# A nanobody against a Stenotrophomonas ASCH domain protein

The starting design is a nanobody (VHH) that sits mainly against loops of its target, an ASCH domain-containing protein from Stenotrophomonas.

Target sequence: MDGHRALSRRPLSAQRQQRRAATQGKTMVATDANASALPILGFAEPVFAAGRNTSVRRGTRWLGVMRVRLQLADGQLSAALPLQTRLCRFDQLSDAELAFEHDPACRTRAGLLATLQRHYPGFAPGEWVTVCDFWLD

Starting design: EVQLVESGGGLVQPGGSLTLSCAASGSISDFNLLAWYRQAPGKKRELVAGIDINGRIFYMDSVKGRFTISRDNAKNSVYLQMNSLRAEDTAVYYCAASGNSPGEYREYWGQGTLVTVSS

Residues are numbered sequentially along each chain, not by an antibody scheme. Every structure and binding outcome here comes from computational prediction, not measurement.

All three of the binder's complementarity-determining regions (CDRs) meet one target loop. Leu33 of CDR1 rests on target Thr60, Asp52 and Ile53 of CDR2 lie against Leu63 and Gly64, and Tyr105 of CDR3 leans on Arg61. Also in CDR2, Phe58 spans target Leu63 and Leu87, while Arg56 touches target Arg86 and hydrogen-bonds to the backbone of Thr85.

CDR3 reaches another target loop, placing Asn100 on Pro39 and Pro102 by Ala37. From the framework, Leu47 meets target Trp128, and Asp61 forms a salt bridge with target Arg89.

Each mutant carries one swap in the binder and is compared with the template, the best design up to that point.

## 1. Asn100 to Phe

Swapping Asn100 to Phe in CDR3 is expected to enhance affinity greatly. The asparagine touches only target Pro39. The phenyl ring keeps that contact and also reaches Arg61, Trp62 and Val65, as the binder shifts its seat. These residues offer a largely nonpolar surface spanning two target loops, which probably suits a broad aromatic ring better than a small amide. This mutant becomes the template.

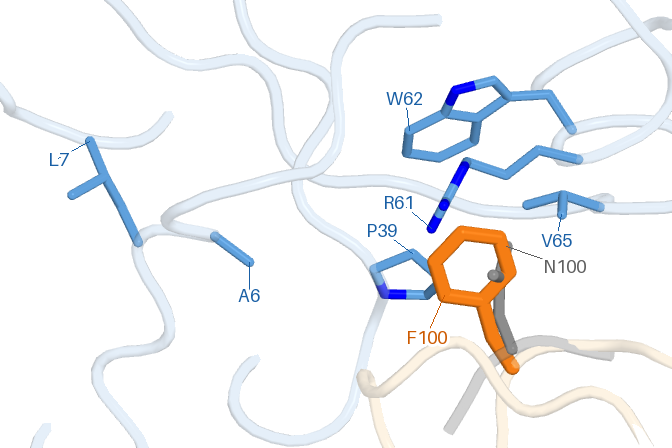
Asn100 to Phe, with the old side chain in gray, the new one in orange, and target residues including Pro39, Arg61, Trp62 and Val65 in blue. Here and below, any dashes link polar atoms that lie close in one sampled model; only those that persist from model to model count as bonds in the text.

## 2. Phe58 to Val

The Phe58 to Val mutant scores far below the template. In CDR2, the ring bridges Leu63 on the target loop and Leu87 on a target strand. Valine retains only Leu87, and the binder settles differently. Nonpolar character alone seems insufficient here without the reach to cover both leucines. Phe58 stays.

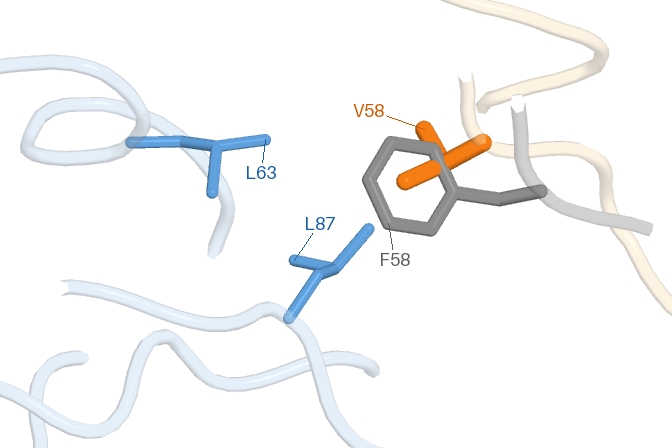
Phe58 to Val, beside target Leu63 and Leu87.

## 3. Asn32 to Gln

Changing Asn32 to Gln in CDR1 is predicted to be harmful. In the template, the asparagine hydrogen-bonds to the backbone of target Gly64. Glutamine gives up that bond and lies against Val65 instead. Other contacts also lapse: binder Leu47 with target Trp128, binder Asp52 with target Leu63, and the salt bridge to target Arg89. The extra methylene probably carries the amide past its backbone partner, so Asn32 is kept.

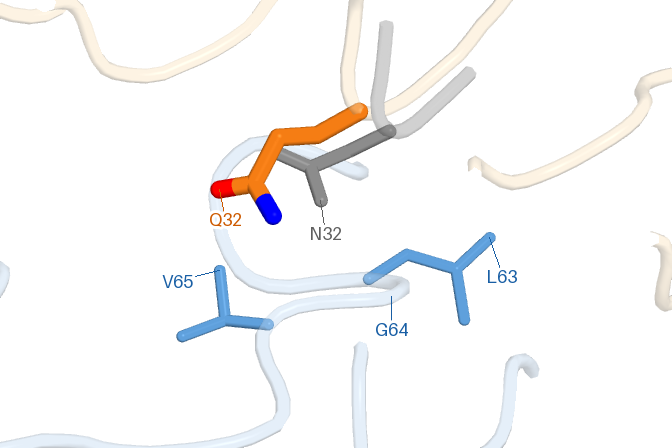
Asn32 to Gln, with target Leu63, Gly64 and Val65.

## 4. Pro102 to Arg

Pro102 to Arg comes out ahead in the prediction. Both residues only graze target Ala37, so the contacts do not explain the gain. Proline restricts the backbone and lacks an amide hydrogen, and its removal may let CDR3 settle more comfortably. Arg102 joins Phe100 in the template.

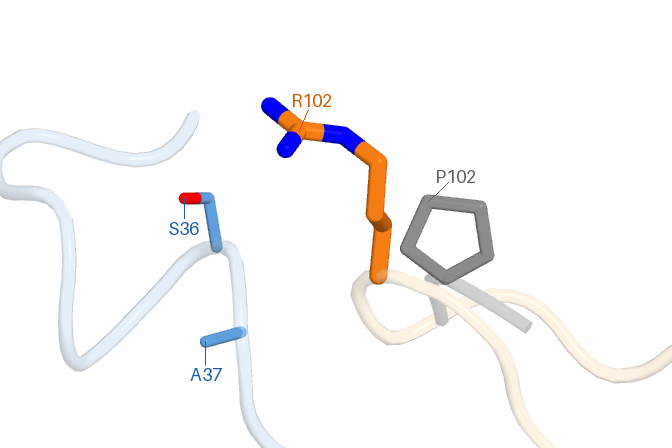
Pro102 to Arg, near target Ser36 and Ala37.

## 5. Tyr105 to Arg

The swap of Tyr105 to Arg is predicted to destabilize the complex severely. The CDR3 tyrosine lies against target Arg61, a favorable kind of pairing between an aromatic ring and a cation. The new arginine still touches Arg61 and even hydrogen-bonds to its backbone, while binder Asn32 gains packing against target Gly64. However, two positive charges now sit close together. Their repulsion, along with the loss of the ring, likely outweighs the added contacts. The template keeps Tyr105.

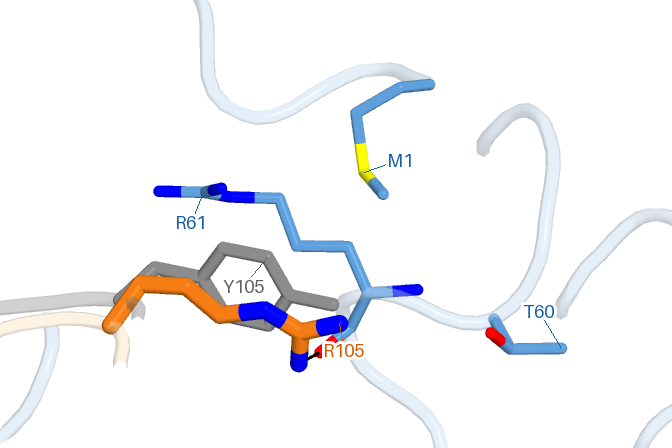
Tyr105 to Arg, with target Thr60 and Arg61.

## 6. Arg102 to Lys

Arg102 to Lys is predicted to be harmless, with no clear gain either. Lysine preserves the positive charge and the same faint contact with target Ala37, suggesting that the guanidinium group has no special role. The template is unchanged.

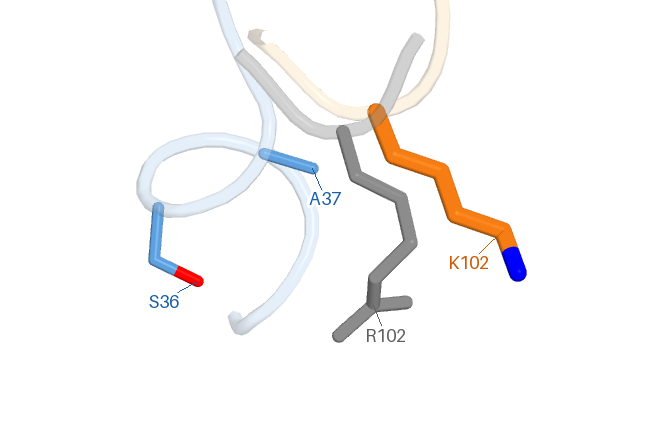
Arg102 to Lys, near target Ser36 and Ala37.

## 7. Asp52 to Val

Changing Asp52 to Val in CDR2 is predicted to stabilize the complex. Either side chain rests on target Leu63, but a carboxylate pays to shed water there and gets no polar partner from the leucine side chain. Valine offers a nonpolar surface of similar size, which is probably the better match. Elsewhere, binder Asn32 gains packing against target Gly64, and binder Arg56 loses its hydrogen bond to the backbone of target Thr85. Val52 is carried forward with Phe100 and Arg102.

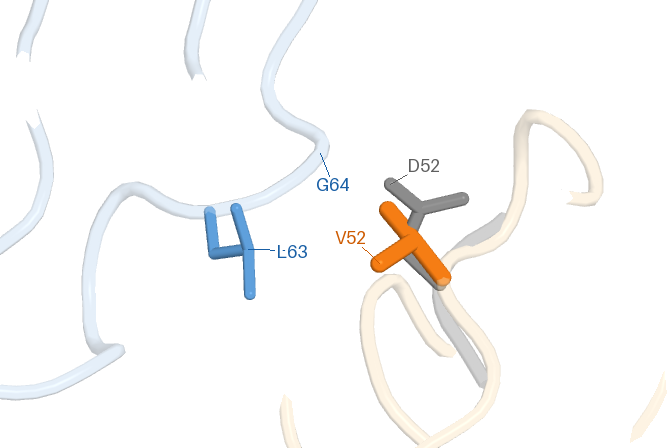
Asp52 to Val, beside target Leu63 and Gly64.

## 8. Leu33 to Tyr

Leu33 to Tyr is expected to reduce affinity. The CDR1 leucine contacts target Thr60, whereas tyrosine touches both Thr60 and Leu63, and binder Asn32 picks up target Val65. The wider contact does not account for the loss. One possibility is that a larger ring with a polar hydroxyl fits this spot less comfortably than a compact aliphatic group. Leu33 remains.

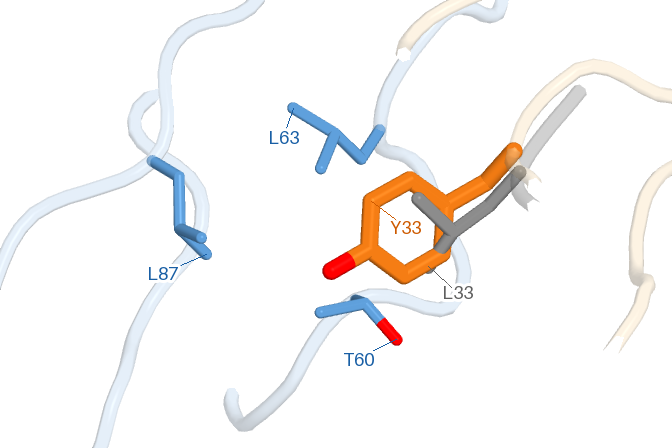
Leu33 to Tyr, with target Thr60, Leu63 and Leu87.

## 9. Arg102 to Leu

The Arg102 to Leu mutant scores about level with the template. The binder moves on the target, yet leucine, like arginine, only brushes target Ala37. A positive charge thus appears unnecessary at this CDR3 position. The swap is not adopted.

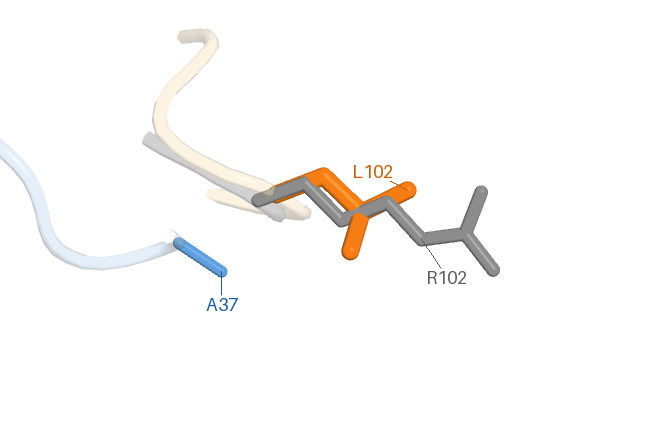
Arg102 to Leu near target Ala37, with the old binder overlaid on the new pose.

## 10. Arg102 to Tyr

Swapping Arg102 to Tyr leaves the predicted affinity essentially unchanged. The ring finds no more of the target than arginine does, just the edge of Ala37. An aromatic group presumably needs a surface to lie on before it can contribute. Arg102 stays in the template.

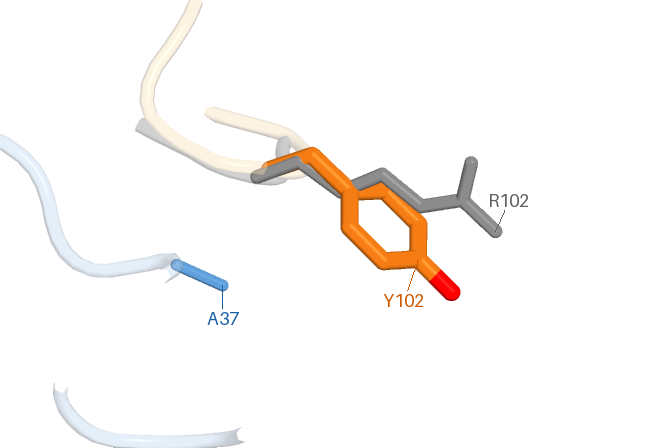
Arg102 to Tyr near target Ala37, with the old binder superimposed on the new pose.

## 11. Arg102 to Ile

Arg102 to Ile comes out roughly even in the prediction. Contact with target Ala37 remains marginal. Isoleucine branches close to the backbone, and CDR3 seems to accept that bulk without benefiting from it. The template stands.

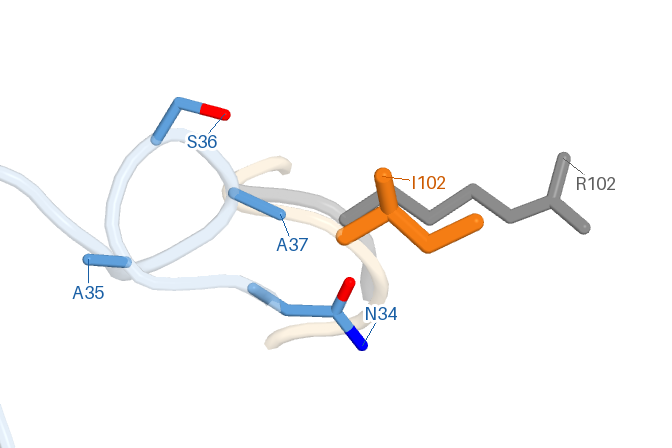
Arg102 to Ile, alongside target Asn34 through Ala37.

## 12. Tyr105 to Trp

The Tyr105 to Trp mutant comes out behind in the prediction. Both rings lie against target Arg61, so the contacts give no clear cause. Tryptophan generally pairs well with arginine, but here its larger shape or the missing hydroxyl may spoil the fit. Tyr105 is retained.

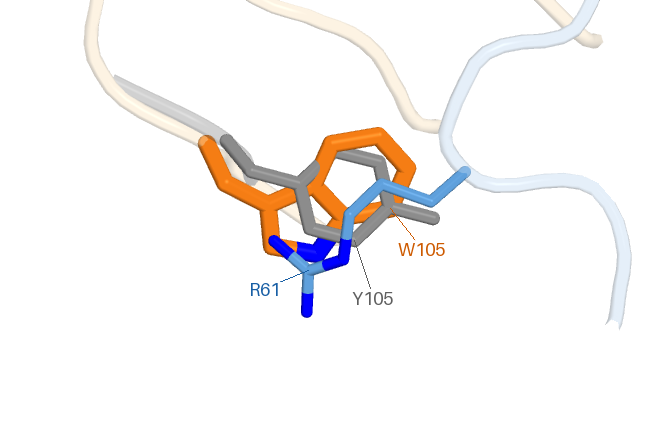
Tyr105 to Trp, beside target Arg61.

## 13. Arg102 to Gly

Arg102 to Gly is predicted to be neutral. Even with no side chain, the position keeps its glancing contact with target Ala37. Since charged, aliphatic and aromatic residues all fare much like glycine, the earlier gain probably comes from removing proline and owes little to arginine itself. The template does not change.

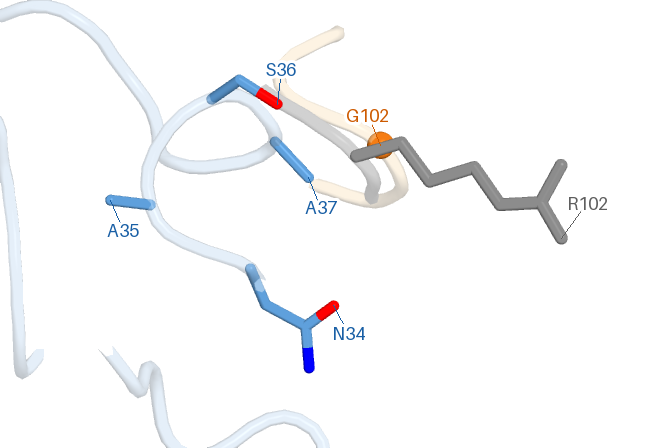
Arg102 to Gly, alongside target Asn34 through Ala37.

## 14. Leu33 to Asn

The swap of Leu33 to Asn is predicted to destabilize the complex. Asparagine trades the leucine's packing against target Thr60 for contact with Leu63 and hydrogen bonds to the backbones of both residues. Such bonds replace ones the amide would otherwise make with water, so they may not repay the lost nonpolar contact. Taken with the tyrosine mutant, this suggests a preference for a medium-sized aliphatic side chain. Leu33 is kept.

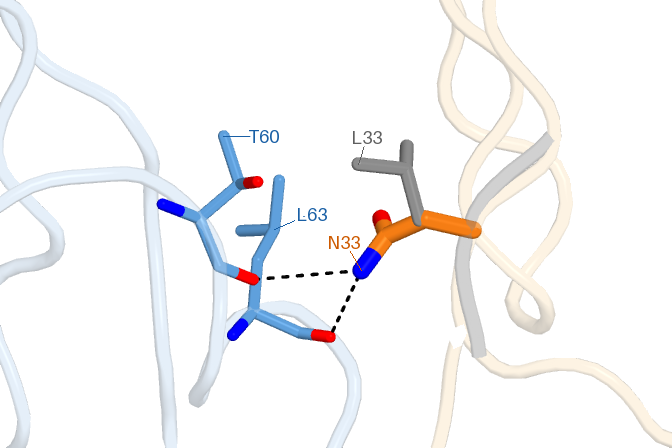
Leu33 to Asn, with target Thr60 and Leu63.

## 15. Arg102 to Lys

Arg102 to Lys, now made in the template carrying Val52, again scores about the same as arginine. Each side chain merely skims target Ala37, and the change in CDR2 appears to create no preference between them. The swap is not carried forward.

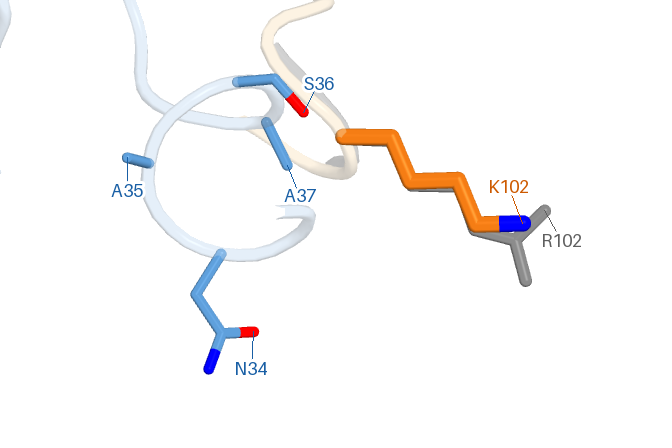
Arg102 to Lys, alongside target Asn34 through Ala37.

## The best design and what the target favors

The best design is mutant 7, which combines Asn100 to Phe, Pro102 to Arg and Asp52 to Val. It scores far above the starting design, and its interface is predicted with confidence.

Final sequence: EVQLVESGGGLVQPGGSLTLSCAASGSISDFNLLAWYRQAPGKKRELVAGIVINGRIFYMDSVKGRFTISRDNAKNSVYLQMNSLRAEDTAVYYCAASGFSRGEYREYWGQGTLVTVSS

In this model, binder Gly103 makes a backbone-to-backbone hydrogen bond with target Ala37. Binder Asp61 hydrogen-bonds to Gln92 on a target helix, in place of its starting salt bridge.

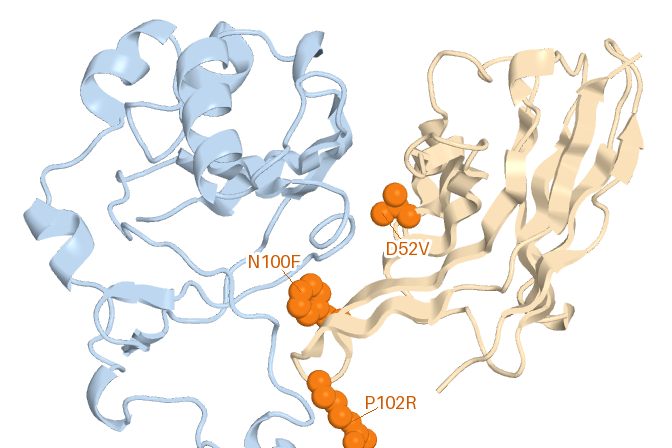
The final complex, with the target in pale blue, the binder in pale orange, and the changed side chains Val52, Phe100 and Arg102 as orange spheres.

The predictions favor a binder that covers the target loop from Thr60 to Val65 with well-fitted, mostly nonpolar side chains. Binder position 100 benefits from a phenyl ring reaching target Pro39, Arg61, Trp62 and Val65, and position 58 from one spanning target Leu63 and Leu87. Valine is preferred to aspartate at 52, against target Leu63. Among the residues tried, leucine does best at 33, tyrosine at 105, and asparagine at 32, where its short amide meets the backbone of target Gly64. Binder Leu47, Ile53 and Asp61 also make contacts, but their preferences are untested.

Position 102 accepts every tested replacement for proline about equally. Besides that proline, the predictions disfavor a short side chain at 58, a longer amide at 32, added bulk at 33 or 105, a polar amide at 33, and a positive charge at 105 facing target Arg61. Extra contacts or hydrogen bonds do not by themselves promise higher predicted affinity.